Scientist: The target is PaREP6, from the TACK group, with this sequence: MEKWKKLEEEAREIRRSEADWNFIESQPPKIRAALKFYVETGDLYVASRIADMSIEEFNDLRKRAGIPNVC
The starting antibody Fv is: VH: QVQLQQSGAELVKPGASVKLSCKASGYTYTFPLSYWVKQRPGQGLEWIGEIYWGSGDTNFNEKFKSKATLTVDKSSSTAYMQLSSLTSEDSAVYYCTRTYDGEYWGQGTLVTVSA VL: DIQMTQSPASLSVSVGETVTITCRASENISILVAWYQQKQGKSPQLLVYAASLLEDGVPSRFSGSGSGTQYSLKINSLQSEDFGSYYCQHRYNRPKTFGGGTKLEIK

In silico complex, binder last:
């Protein structure tokens, strides 16, 4: 396994484990889907577009959801 | 349940300006986005531009950048679009939207530009 | 600007048939596609966002799929209330352009 792919998998696992799943599951369906997409991919841009938010607004939401900014 | 009520039909002369309103009722969250869509009779949908309620930041389709001005009033939960220097090409139905926990559309406002 | 090429432009079908409408984006839009239904005289209604996610209240006979530049909306077992116009839209960047539309007529 290439080193960067292993680091991506480790980052994903950190996002999954640190996330506040009670918060995420309590969100409206579109917002929940965007947060889950970010947990799985670390793709802030696409996640923000799913949520219809600016990058800044989605980044604030990510923090409220307890999802660390690790890629 | 959120409902978007748009202002009434406008009959205006070429060269005039018109300001359309779009008022939401019901509960909304902190970071709503609104955008506006044009539809000429018997034709498809054109994206005009959008505004973020929190920052007031706007993005426009270049085709409409000098035509449309978008504003919001948080205290009344109302979005506005002003259309300037009207021509017959501006005769259309204009829809507003508001998005966060779902996507909501107003009923549309008919603008007719007639000499 | 990203162009959305939607096909077919019109379709005449019977109740119970399965319909597929397609959109091709001029560049990769990373699943950021929405699908709308517009019934005669009404405002558009969102059916699908993020290529495959159904908006609340949309019947499960509607489904969206695709990736990259190719996206589809499928309507299984068409009902009489499904006639109208359908539009795709990308939401990747600005302008968030719509496809040209598909008029679905009940035969």

Where do they meet?

Colleague: On a mostly helical surface of the target, running from P28, K30, I31 and F37 through Y45, V46, R49 and I50 to a loop bearing D52, M53 and S54, then E57, D60 and R64. Binder residues take H: for heavy or L: for light, numbered sequentially along each chain, and target residues have no prefix. The structures and the direction of every binding change are computed, with no measurement to confirm them.

Scientist: What happens with H:F31→Y and H:Y100→G together?

Colleague: The pair is predicted to be beneficial and becomes the working design. In CDR-H1, phenylalanine lay against E57. Tyrosine keeps that contact, reaches M53 and hydrogen-bonds to R64. In CDR-H3, glycine gives up the contact with target I31, which H:Y29 now covers. A hydroxyl plausibly suits the charged patch around R64, but neither replacement can be credited alone.

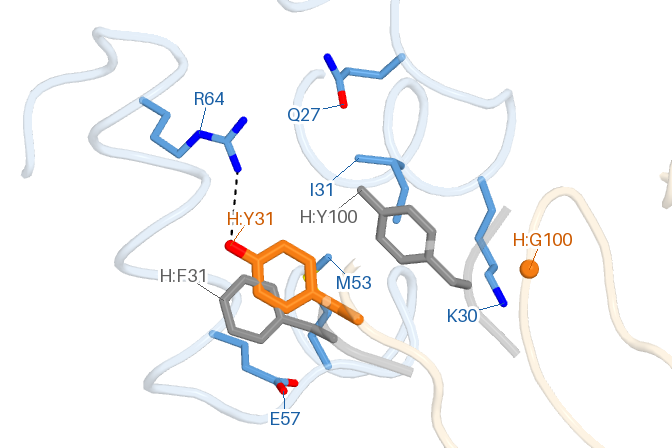
H:F31→Y and H:Y100→G with target I31, M53, E57 and R64, showing old side chains in gray, new ones in orange and target residues in blue. Only one of the repeated predictions is pictured each time, with dashes for its possible hydrogen bonds; the text counts only contacts that most of the models share.

Scientist: How about H:L33→D with L:R91→Y?

Colleague: That candidate is a much poorer predicted binder. H:L33 rested against D52, while L:R91 in CDR-L3 formed a salt bridge with it. Now aspartate puts a negative charge beside D52, and tyrosine only grazes R49. H:T99 gains a hydrogen bond to D52, but H:Y31 loses M53 and R64. Charge repulsion is a likely contributor.

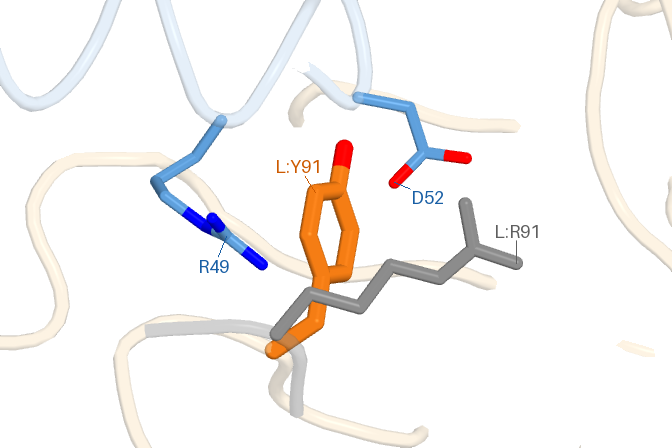
L:R91→Y with target R49 and D52.

Scientist: And methionine in both chains, H:D101→M and L:I31→M?

Colleague: They are predicted to impair binding severely. H:D101 only brushed P28 and P29, and methionine sits more fully against P28. However, L:M31 loses the isoleucine's light contact with F37 and I50, and H:Y29 leaves target I31. Those hydrophobic losses may outweigh the gain.

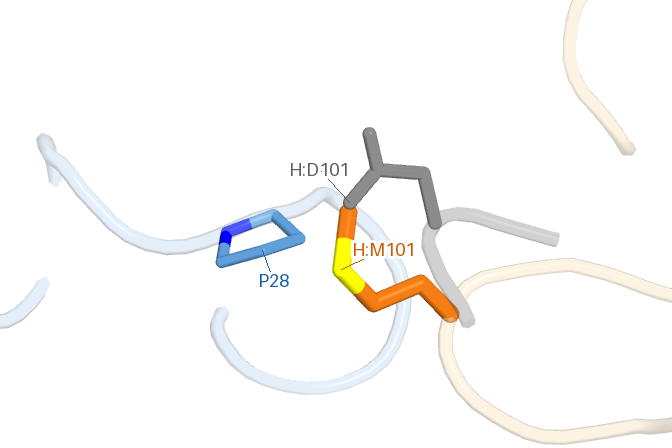
H:D101→M with target P28.

Scientist: What does H:Y31→R do alone?

Colleague: It is computed to be strongly unfavorable. Tyrosine touched M53 and E57 and bonded to R64, whereas the arginine variant cannot be placed reliably on the target. Arginine might seem a match for E57, but it removes the ring and could bring a positive charge near R64.

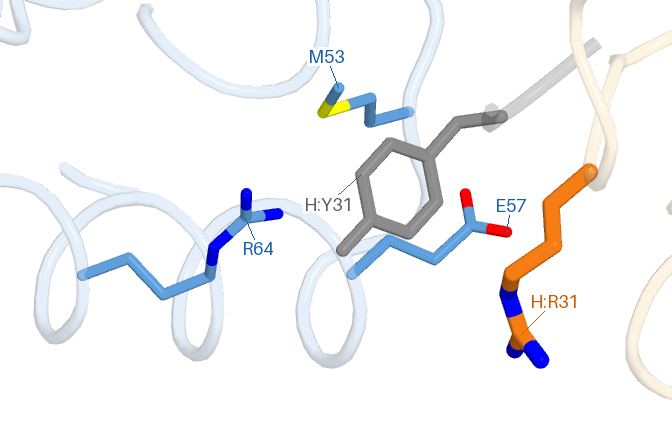
H:Y31→R overlaid on the earlier pose, with target M53, E57 and R64.

Scientist: Suppose we take H:Y52→F with L:L32→N.

Colleague: The predicted effect is highly deleterious. H:Y52 in CDR-H2 lay against M53 and S54, and L:L32 in CDR-L1 against V46, R49 and I50. The new binding position is too uncertain to read contacts from. Asparagine seems ill suited to a largely nonpolar patch, though the lost hydroxyl could also matter.

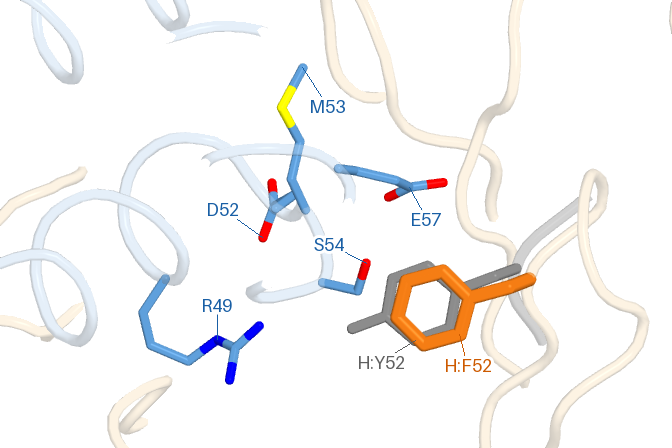
H:Y52→F overlaid on the earlier pose, with target R49, M53 and S54.

Scientist: What about H:Y29→E with H:Y31→F?

Colleague: Predicted binding is greatly impaired, and no dependable pose emerges. Glutamate replaces the ring that covered target I31, and phenylalanine lacks the hydroxyl that reached R64. Either loss could contribute.

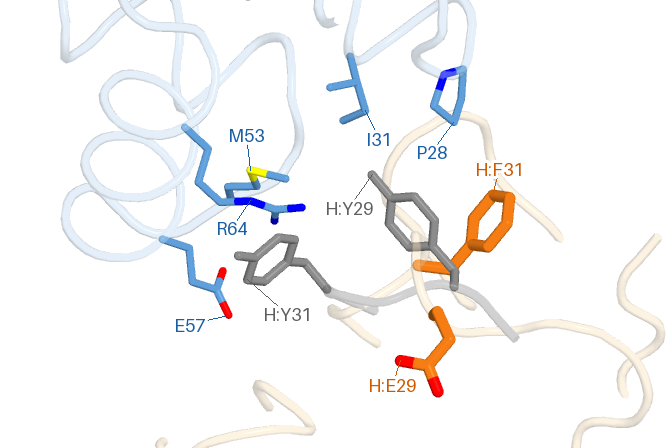
H:Y29→E and H:Y31→F overlaid on the earlier pose, with target I31, M53, E57 and R64.

Scientist: And H:Y31→R combined with H:T99→H?

Colleague: This is a far poorer predicted binder. Histidine touches D52 as threonine did, but arginine only skims E57, without the tyrosine's M53 and R64 contacts. The binder shifts, and H:Y29 comes off target I31. Since the arginine fared badly alone, it is the likelier cause.

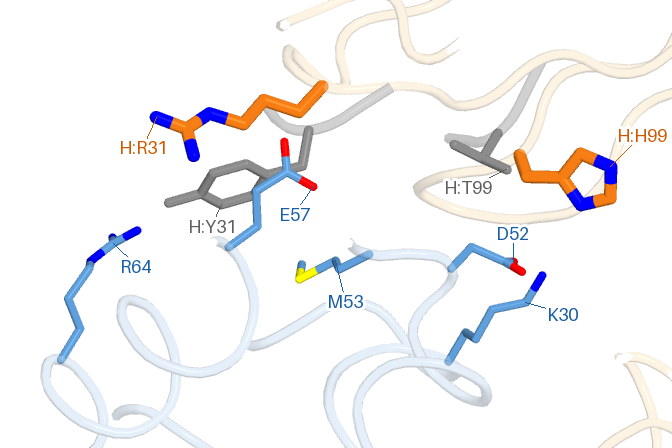
H:Y31→R and H:T99→H with target D52, M53, E57 and R64.

Scientist: How do H:L33→K and H:Y52→R fare?

Colleague: They are computed to be unfavorable. Lysine turns the leucine's contact with D52 into a salt bridge. Arginine trades M53 and S54 for a salt bridge to E57, but also sits near the positive R49. L:I31 settles against F37 and H:E103 no longer crowds the like-charged D52, yet H:Y31 loses its R64 bond and H:T99 leaves D52. The new ion pairs apparently fail to repay the disruption.

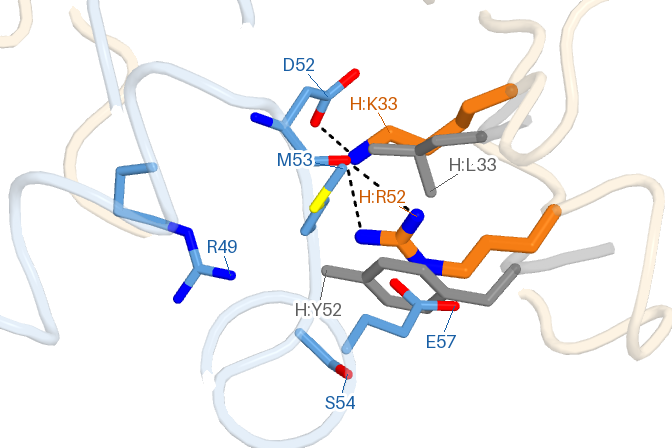
H:L33→K and H:Y52→R with target R49, D52, M53, S54 and E57.

Scientist: What about L:R91→H by itself?

Colleague: It is predicted to be neutral, so the working design keeps arginine. The salt bridge to D52 gives way to faint contact with R49 and D52. That suggests the bridge contributes little overall, perhaps because arginine also brings positive charge toward R49.

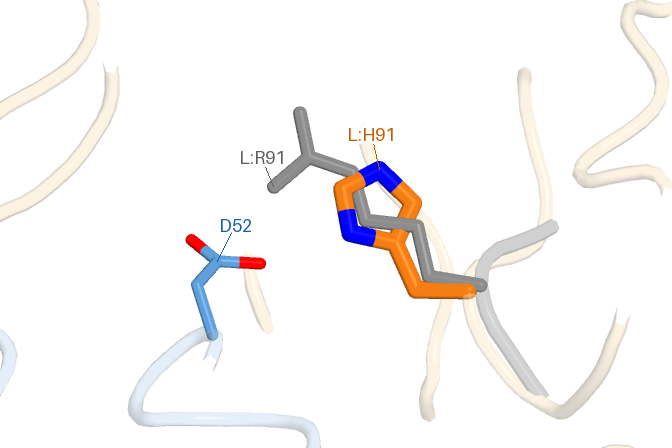
L:R91→H with target D52.

Scientist: And H:L33→I?

Colleague: That replacement is predicted to be very deleterious. Leucine sat against D52, while isoleucine scarcely reaches D52 and M53. The pose moves, and H:Y31 loses its bond to R64. Isoleucine is the same size but branches nearer the backbone, so shape probably matters here.

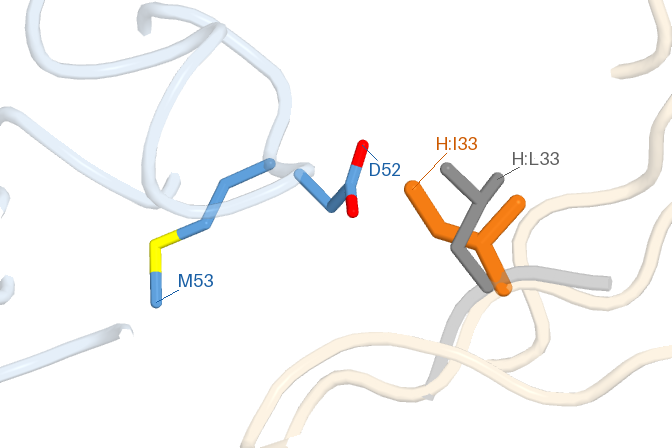
H:L33→I with target D52 and M53.

Scientist: What comes of H:Y29→S?

Colleague: It makes a much poorer predicted binder. The ring's contact with target I31 disappears, and the antibody adopts a different pose, with serine hydrogen-bonded to E18. The ring may help hold this particular design in place.

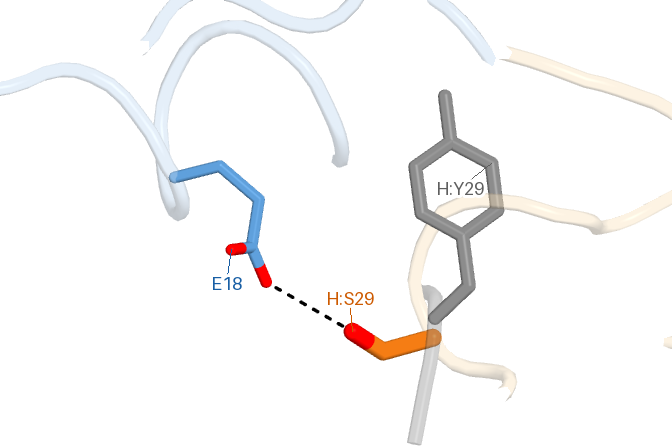
H:Y29→S with target E18, the old binder overlaid on the new pose.

Scientist: And H:Y29→S together with H:D57→K?

Colleague: The combination is computed to be markedly unfavorable, and its placement is uncertain. H:D57 in CDR-H2 had no lasting target contact, while serine again removes the ring from target I31. The serine alone fared badly too, so this says little about lysine.

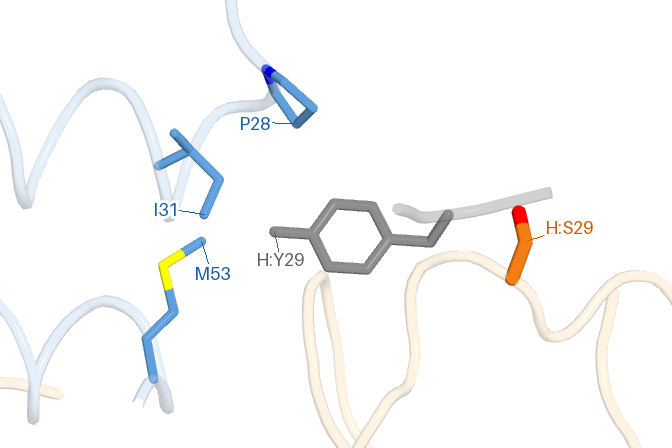
H:Y29→S with target P28, I31 and M53.

Scientist: How about H:L33→E with L:Y92→S?

Colleague: They are predicted to impair binding greatly, leaving no trustworthy pose. Glutamate would put an acid where leucine met D52. L:Y92 lay against Y45 and made a backbone hydrogen bond to it. Serine could keep that bond in principle, but offers no ring. The two effects cannot be separated.

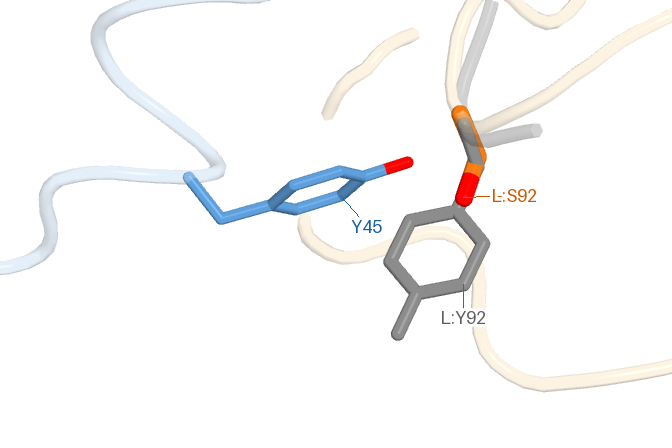
L:Y92→S with target Y45.

Scientist: What does L:R91→N do?

Colleague: It is predicted to improve binding and is carried into the working design. In place of the salt bridge, asparagine hydrogen-bonds to D52 and to the backbone of R49. L:I31 closes on F37 and the framework residue L:Y49 on I50, although L:K96 now lies near the like-charged R49. A short, neutral amide seems to fit between these opposite target charges, making bonds that histidine did not.

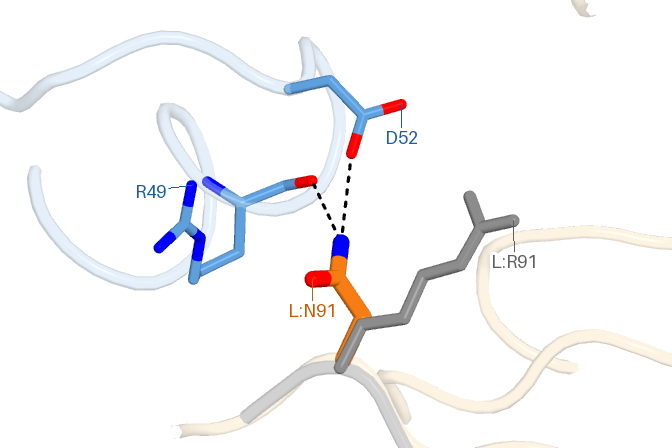
L:R91→N with target R49 and D52.

Scientist: And L:I29→V?

Colleague: The prediction is neutral, and isoleucine stays. Neither side chain makes steady contact with the target from this CDR-L1 position, so trimming a methyl group plausibly changes little.

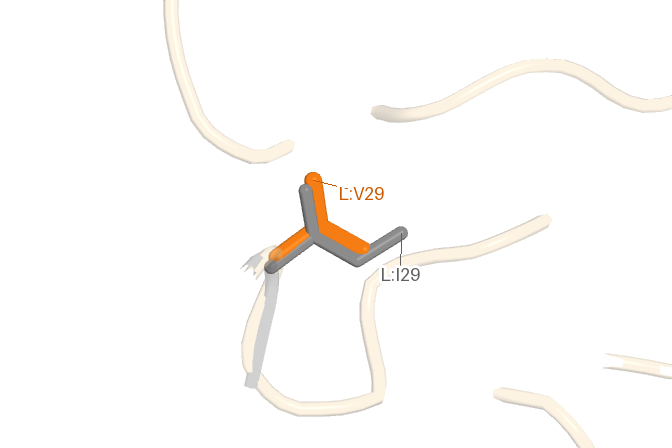
L:I29→V, with no target residue close enough to draw.

Scientist: What about H:Y29→S with L:K96→P?

Colleague: Together they are predicted to be neutral and are not kept. Serine loses target I31, while proline removes the positive charge near R49, and neither holds a target contact. L:N91 gains further hydrogen bonding to R49. Those changes, or L:N91 itself, may offset the missing ring, so H:Y29 is not essential in every setting.

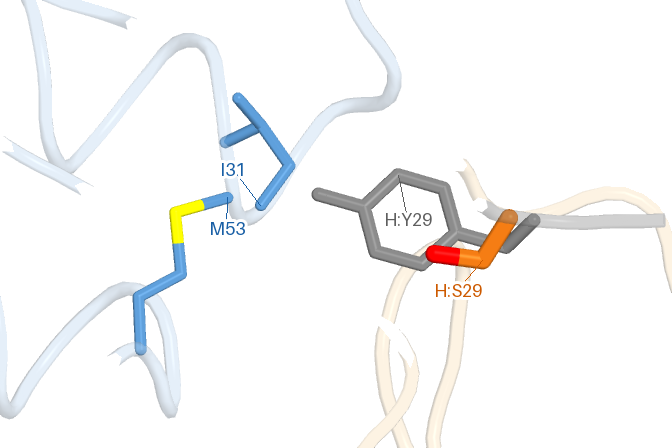
H:Y29→S with target I31 and M53.

Scientist: Which design comes out best overall?

Colleague: The one carrying H:F31→Y, H:Y100→G and L:R91→N, a better predicted binder than the start: VH: QVQLQQSGAELVKPGASVKLSCKASGYTYTYPLSYWVKQRPGQGLEWIGEIYWGSGDTNFNEKFKSKATLTVDKSSSTAYMQLSSLTSEDSAVYYCTRTGDGEYWGQGTLVTVSA VL: DIQMTQSPASLSVSVGETVTITCRASENISILVAWYQQKQGKSPQLLVYAASLLEDGVPSRFSGSGSGTQYSLKINSLQSEDFGSYYCQHNYNRPKTFGGGTKLEIK

Its interface is modelled with confidence. Here H:Y31 hydrogen-bonds to D60 rather than R64, so its exact partner is uncertain, and H:Y52 bonds to R49.

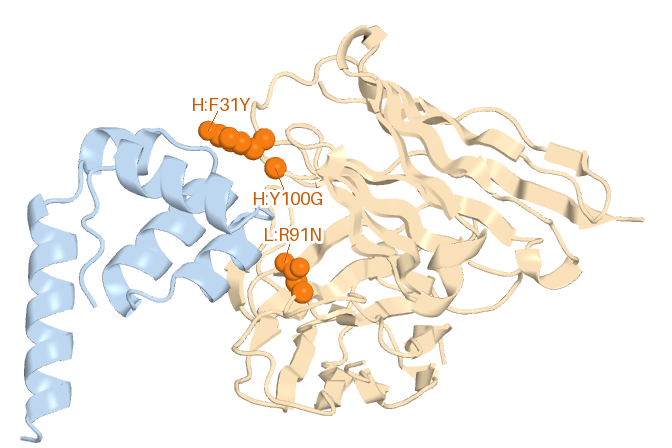
The final complex, with the target in pale blue, the binder in pale orange and side chains that differ from the start as orange spheres.

Scientist: So what does this target want from a binder?

Colleague: Around R49 and D52, the predictions favor a small neutral amide at L:91 and leucine at H:33. They favor tyrosine at H:31, against M53 and E57 with its hydroxyl toward D60 or R64, and generally a ring at H:29 over target I31. They also support keeping H:Y52 on M53 and S54, L:Y92 on Y45, and nonpolar L:I31 and L:L32 on F37, V46 and I50, though these four were changed only in pairs.

They disfavor arginine at H:31, isoleucine at H:33 and, on paired evidence, charged residues at H:33. Salt bridges bring no predicted advantage here when they displace close-fitting neutral side chains. Like charges remain, with H:E103 near D52 and both L:R94 and L:K96 near R49, and whether removing them alone would help is untested.